Designing a minibinder for a WXG100 family protein

The target, a WXG100 family type VII secretion target from Oscillatoriophycideae: MDDSLKNALLSYQTALNQHLLVLKEEFEMLETAWRSLNDVYEGSAAEEFKEAWRKTMVDFEDSIGKIETILSFLQEITENA

The starting minibinder, 75 residues long: MTDIDDAYKSLDKLFESLAGHLISMKDIIRKAAKILKQASDDDGLDFDIDAVEGEVDGQVENRRILLKLLRKFRK

Co-folded model of the target and the binder:
């Protein structure tokens, strides 16, 4: 692989990892904000919100997993190039 | 009263930031895929790009639903 293209891939790999780390950190902050709401927010309307929240958390975890797989693929490519 | 308003503001801000990071990562992955096609004729990321775009669309919809439900509770 051309060194210029390899350096571009390494730059994208680094940027992707930085975004992923911030995303994970903010996901934890989101969960903390939810716990604060869950402590004071009750009733049948709160149950509708809790279900939508649970789906959202699962979807974020799935997104993180897919991006981690892509990052690992890029790391293997740049290591072998 | 302020508990719900504080939660709304925090969730709104965090969701916007999270969605922005997902969109940025999608764009980075798209750029990496172009390089792989150019340098090695490797299409290995094309399917993954479509999957990530689907995840971004899903998170935009999830944000819309959650904020709509929270807005009902601010009354």
């Amino acid at each position: 692989m051309d060194d210029s293209l390899k350096n571009a891939l390494l730059s994208y790999q680094t940027a992707l990892n930085q975004h992923l780390l911030v995303l994970k950190e903010e996901f934890e902050m989101l969960e903390t904000a939810w716990r604060s709401l869950n402590d004071v927010y009750e009733g049948s309307a709160a149950e509708e919100f809790k279900e939508a929240w649970r789906k959202t958390m699962v979807d974020f975890e799935d997104s993180i997993g897919k991006i981690e797989t892509i990052l690992s693929f890029l790391q293997e490519i740049t290591e072998n190039a | 009263m302020t508990d719900i308003d504080d939660a709304y503001k925090s969730l709104d801000k965090l969701f916007e930031s999270l969605a922005g990071h997902l969109i940025s990562m999608k764009d980075i992955i798209r750029k990496a895929a172009k390089i792989l096609k150019q340098a090695s004729d490797d299409d290995g990321l094309d399917f993954d790009i479509d999957a990530v775009e689907g995840e971004v669309d899903g998170q935009v919809e999830n944000r819309r639903i959650l904020l709509k439900l929270l807005r009902k509770f601010r009354k």

The site is a long, mostly helical surface. A hydrophobic stripe runs through target L16, L23, L30, F49, W53, F60 and I70, bordered by polar target residues such as H19, E26, D59 and K66. The binder lays two helices along it. Every structure and binding effect described here is computed, and none is measured.

Each trial makes one or more swaps in the parent, the best design so far. Residues belong to the binder unless marked as the target's.

Trial 1 combines S17Q, L18K and Q59S and scores far below the parent. In the first helix, S17 hydrogen-bonds to target E26 and L18 nestles among target L23, E26, L30 and F60. In the second, Q59 bonds to the backbone of target D59. The variant cannot be placed reliably on the target. A lysine charge in mostly oily surroundings is a plausible cause, though the swaps are not separated.

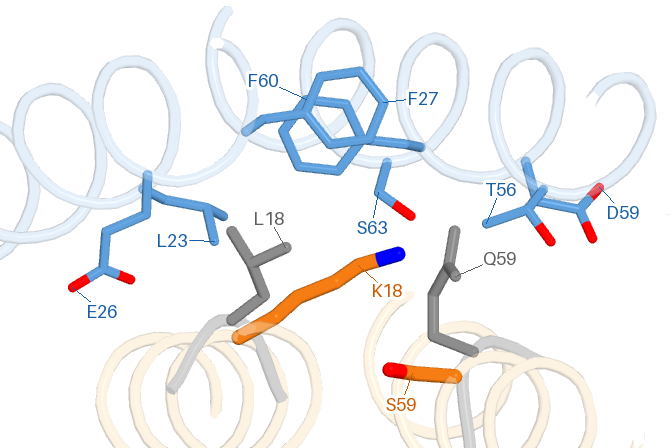
L18K and Q59S near target L23, E26, D59 and F60, with old side chains gray, new ones orange and target residues blue. Here and below, any dashes link polar atoms that lie close in one sampled model; the text counts only contacts that most of the models share.

In trial 2, M25V with I28A is predicted to impair binding. Both shrink side chains in the first helix. Valine keeps target L16, H19 and I67 but falls short of target L20 and L23. Alanine only grazes target Y12, where isoleucine covers target Y12, A15 and L16. Thinner hydrophobic packing probably accounts for the drop.

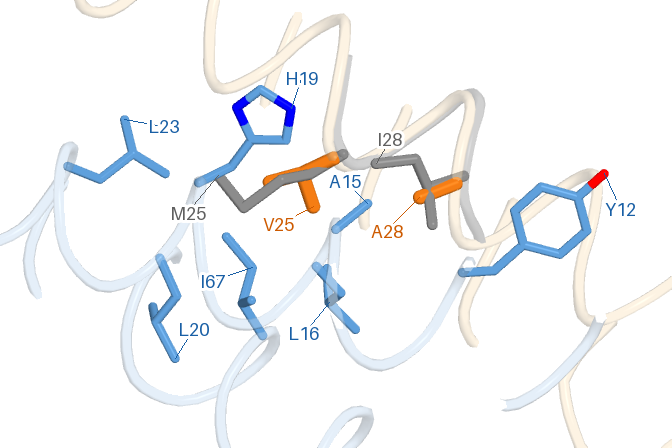
M25V and I28A beside target Y12, L16, H19, L20 and L23.

Trial 3, H21N with K31L, scores far below the parent. H21 hydrogen-bonds to target H19 and rests on target V22, while K31 lies against target Y12. No dependable binding geometry emerges for the variant. Asparagine may be too small to do both of histidine's jobs, but either swap could be responsible.

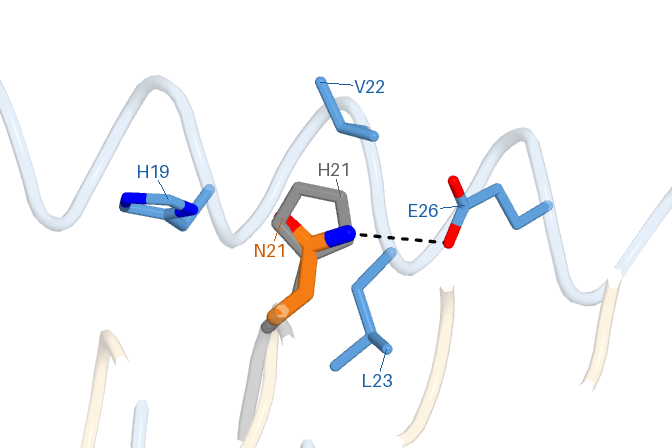
H21N among target H19, V22, L23 and E26.

The lone swap of trial 4, L11P, is predicted to be harmful. Leucine leans on target W53, whereas proline meets target W34. Proline also lacks the backbone hydrogen that a helix uses for bonding, so it may strain the first helix as well as alter the packing.

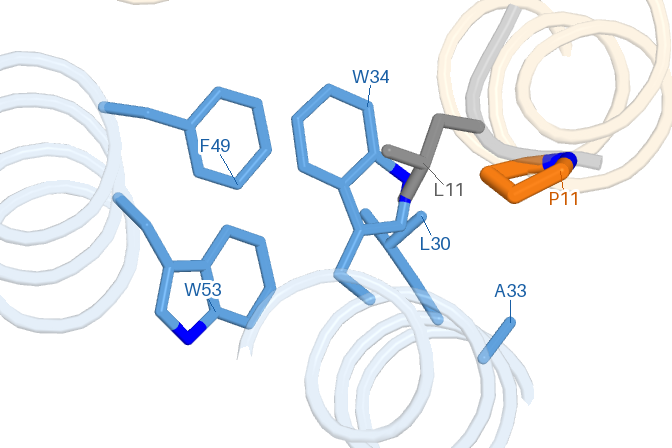
L11P with target L30, W34 and W53.

Trial 5 makes I4L, V52A and Q59N and scores below the parent. L4 adds target L37 to the contact with target Y41, and A52 settles against target I70. The shorter amide at 59 trades the backbone bond to target D59 for a bond to target S63. Several contacts vanish elsewhere, including F15 with target F60, and these losses may outweigh the gains.

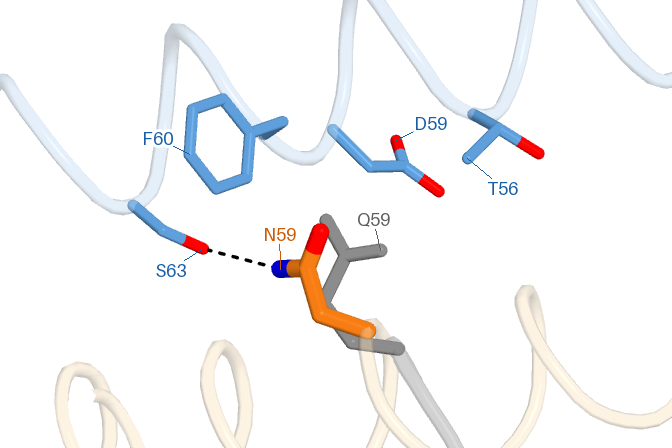
Q59N next to target D59, F60 and S63.

Trial 6 pairs D3P with L11D and is predicted to impair binding severely. D3 sits in a loop with no lasting target contact, while L11 touches target W53. The variant has no trustworthy placement. Putting a carboxylate against an aromatic surface seems the likelier problem.

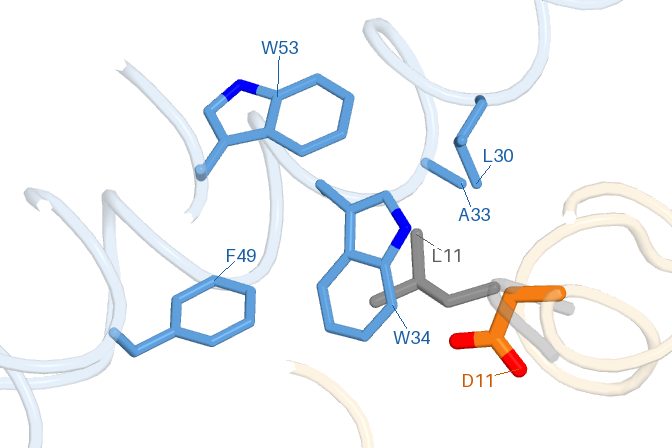
L11D facing target L30, W34, F49 and W53.

With A39P, L45P and Q59L, trial 7 scores below the parent. P39 loses a faint touch on target M1 and L5, P45 still meets target F73, and L59 gives up target D59 and F60. Leucine's side chain cannot make glutamine's hydrogen bond, and both prolines fall in helices, so several causes are possible.

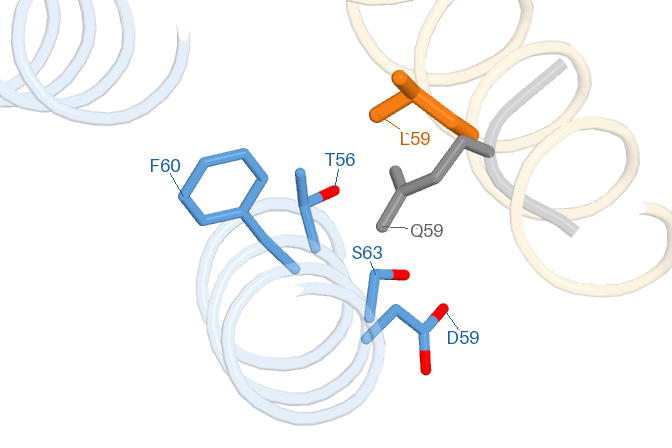
Q59L alongside target T56, D59 and F60.

D48F, in trial 8, is predicted to be harmless. The ring keeps aspartate's contact with target I70 and adds target T69, but F15 leaves target F60 and A32 leaves target L74. Gains and losses may cancel. A tie does not replace the parent.

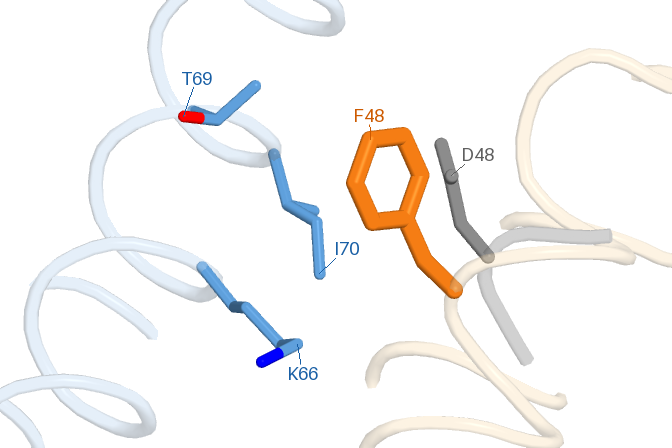
D48F near target K66, T69 and I70.

Trial 9 brings M25I, L69N and F73W and scores level with the parent. N69 withdraws from target E48 and F49, while W73 keeps phenylalanine's partners. I25 loses target L20 and L23, just as valine does. That loss is tolerated here, which hints that I28A is the costlier swap in trial 2.

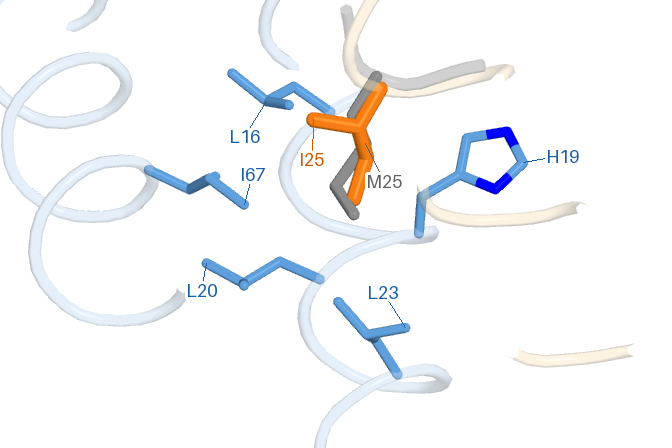
M25I among target L16, H19, L20, L23 and I67.

In trial 10, A7V, I29M and A39S leave predicted binding about the same. Position 7 still touches target L37, position 29 still spans target L16 and I70, and position 39 still brushes target M1 and L5. The new side chains apparently do much the same work as the old.

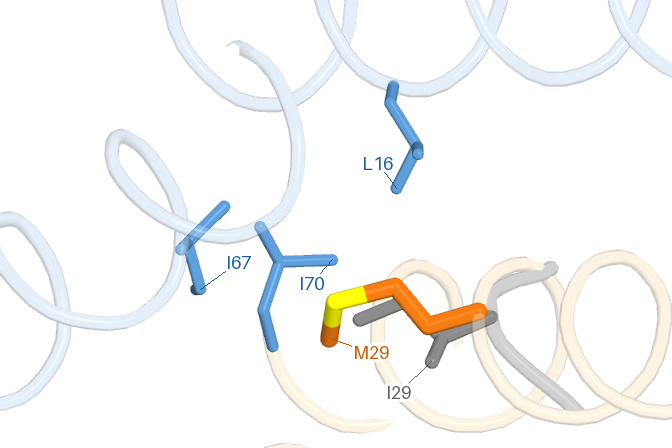
I29M beside target L16, I67 and I70.

Trial 11 tests L36I, which scores on a par with the parent. Isoleucine retains target I77 and picks up target L9, while neighbouring I35 loses target A8. Packing seems to be redistributed without net benefit. The starting design is still the parent.

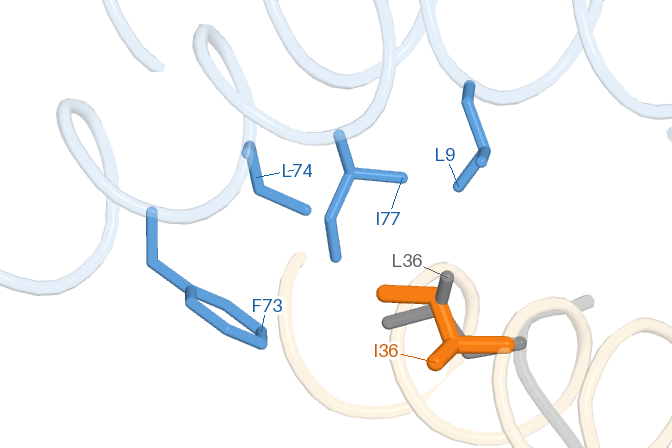
L36I with target L9, F73, L74 and I77.

The single swap of trial 12, F73M, is predicted to improve binding. Near the end of the second helix, methionine touches target Y41, A45, A46 and F49, exactly as phenylalanine does, so the contacts do not explain the gain. A flexible chain may fit this patch more easily than the rigid rings of phenylalanine or tryptophan. M73 is carried forward.

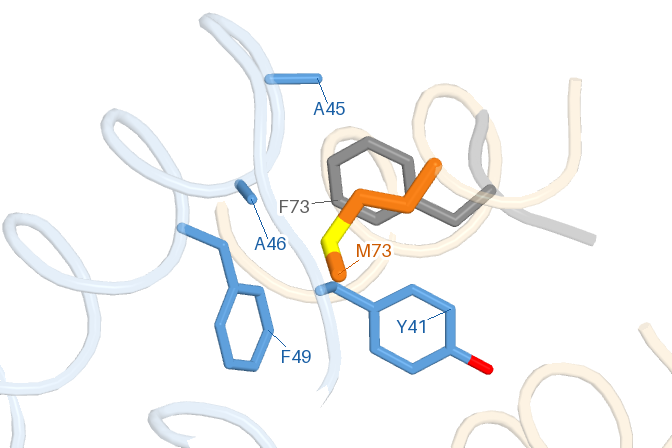
F73M against target Y41, A45, A46 and F49.

Trial 13 applies K31Q, I49F and N62M and scores below the new parent. Q31 stays on target Y12, and position 49 has no steady contact in either form. M62 lies against target K55 and T56 but cannot supply asparagine's hydrogen bond to target D59. That loss is a reasonable suspect, along with reduced packing at F15 and L18.

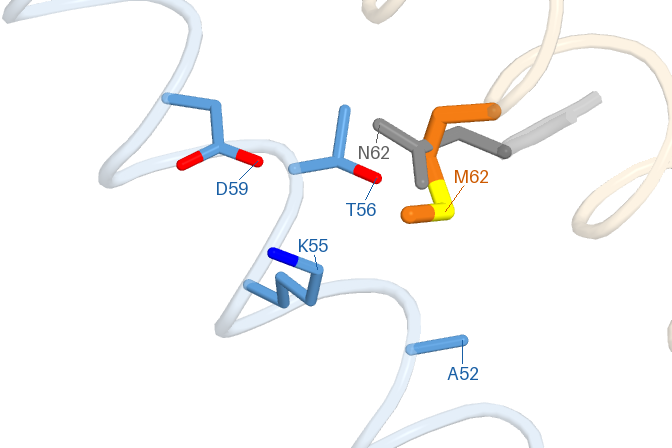
N62M near target K55, T56 and D59.

Together, L45I and D48L in trial 14 are predicted to be very harmful. Position 45 still meets target F73, and position 48 still meets target I70. I35 loses target A8, but it also does so in harmless trials. The contacts leave this large drop unexplained.

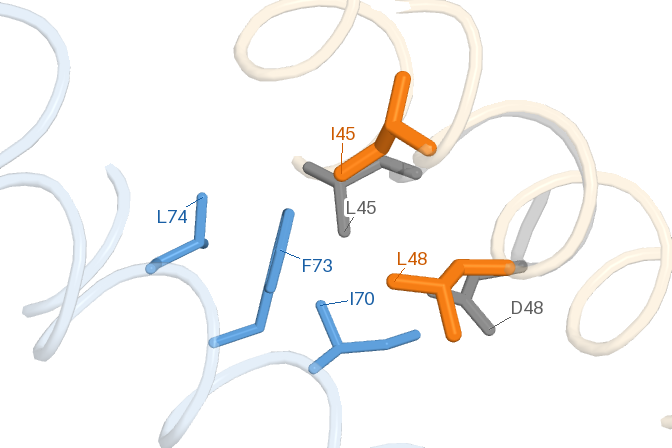
L45I and D48L beside target I70, F73 and L74.

Trial 15 introduces A51Q, E55Q and L66H, all in the second helix, and scores above the parent. Q51 stays against target K66. Q55 still touches target S63 but gives up its hydrogen bond there and its salt bridge to target K66. H66 keeps target F49, A52 and W53 while releasing target T56. Meanwhile L11 gains target L37, and L18 gains target F27 and L30 but loses target F60. The benefit may come from reseating the first helix, or from removing a negative charge near target D62. No one swap can take the credit, and all three are kept.

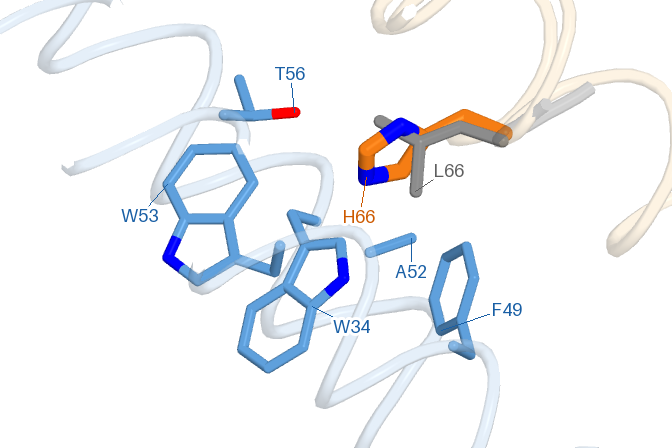
L66H among target F49, A52, W53 and T56.

In trial 16, L18Y with A39V scores far below the parent. L18 touches target L23, E26, F27 and L30. Tyrosine exchanges target L30 for target F60 and makes a backbone hydrogen bond with target E26, while V39 moves onto target M1. Despite these new contacts, the large ring may fit poorly where leucine sits.

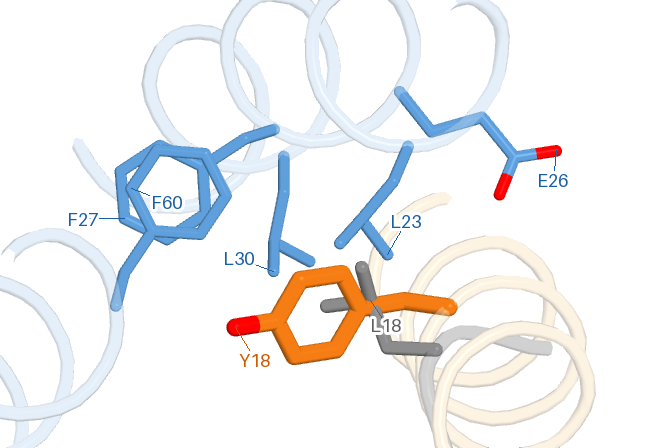
L18Y with target L23, E26, F27, L30 and F60.

Trial 17, L18F with S24I, is predicted to impair binding. I24 keeps serine's contact with target H19. F18 holds target L23 and reaches target F60 but loses target E26, F27 and L30. Taken with trial 16, this suggests that leucine's shape matters as well as its hydrophobicity, although neither ring is tested alone.

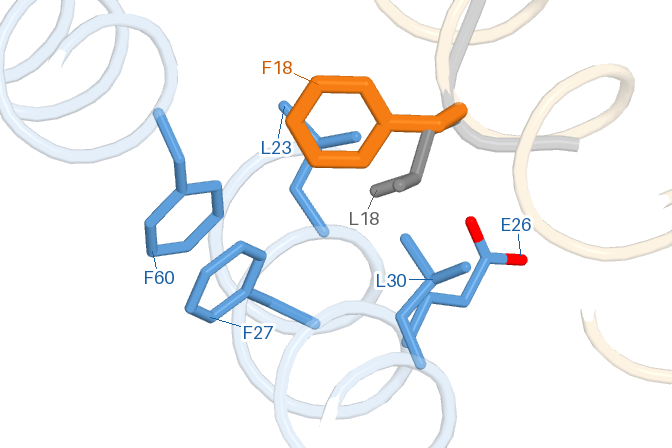
L18F with target L23, E26, F27, L30 and F60.

I4T and Q55Y, in trial 18, are predicted to be helpful. T4 touches target V40, as isoleucine does in this parent. Where glutamine reaches only target S63, Y55 stretches across target D62, S63 and K66. Q59 also gains a bond to the backbone of target T56, though L18 and M25 shed some packing. Tyrosine offers a broad ring with a polar tip, which plausibly suits this charged edge. Both swaps enter the parent.

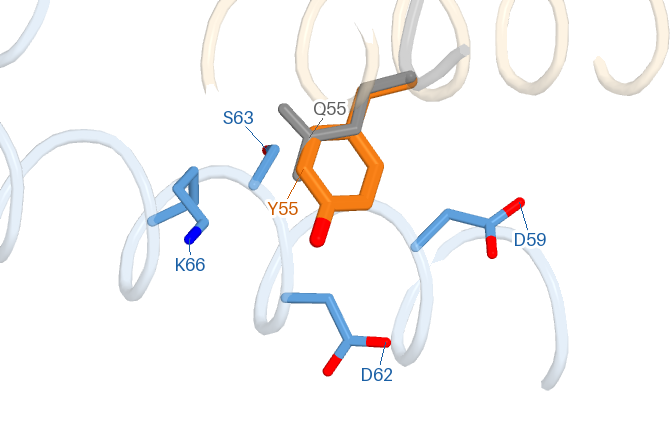
Q55Y alongside target D59, D62, S63 and K66.

Trial 19 combines I28L, L45I and D48L and scores far below the parent. L28 preserves the contacts with target Y12, A15 and L16. I45 keeps target F73 but loses target I70, and L48 forfeits the salt bridge that D48 now makes with target K66. The repeat of trial 14's result points to the shared pair of swaps. Lost charge is unlikely to be the whole reason, since D48F is tolerated in the starting design.

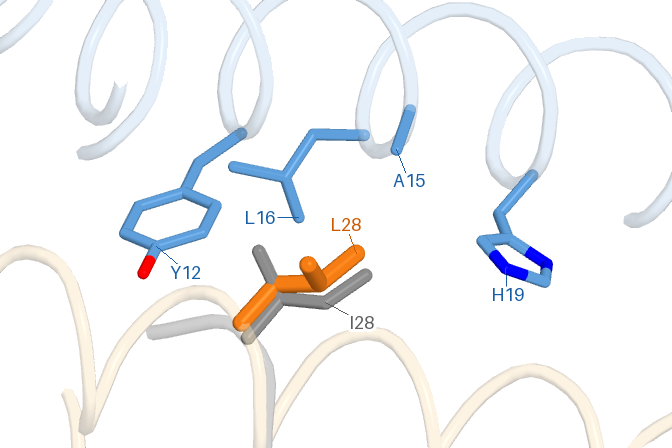
I28L near target Y12, A15, L16 and H19.

The best design is that of trial 18, which scores far above the start and has a confidently predicted interface. Its net swaps are I4T, A51Q, E55Y, L66H and F73M.

Its sequence: MTDTDDAYKSLDKLFESLAGHLISMKDIIRKAAKILKQASDDDGLDFDIDQVEGYVDGQVENRRIHLKLLRKMRK

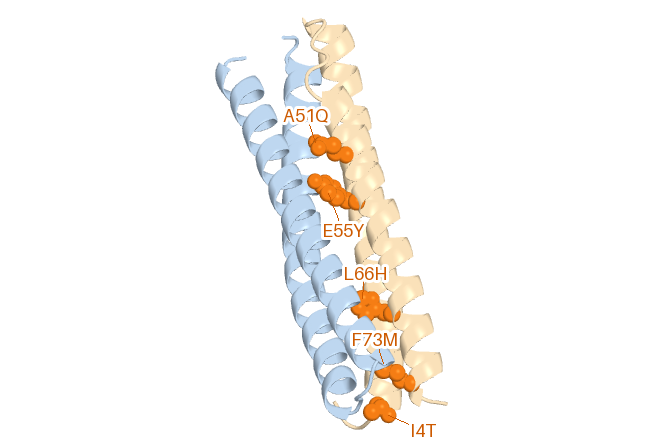
The final complex, with the target pale blue, the binder pale orange and side chains that differ from the start as orange spheres.

The predictions favor a continuous hydrophobic face on the first helix, carried by L11, L14, F15, L18, M25, I28, I29 and I35. Leucine fares best among the residues tried at 11 and 18, and 28 appears to need more bulk than alanine. Positions 25, 29 and 36 accept similarly sized hydrophobic chains. Beside this face, S17 and H21 supply hydrogen bonds to target E26 and H19.

On the second helix they favor mixed chemistry: leucine at 45, polar partners for target K66 at 48 and 51, tyrosine at 55, hydrogen-bonding amides at 59 and 62, histidine at 66 and flexible methionine at 73. Only the gain from M73 is shown in isolation. The predictions disfavor designs with prolines in the helices, charges at 11 or 18, rings at 18, nonpolar residues at 59 or 62, or L45I paired with D48L.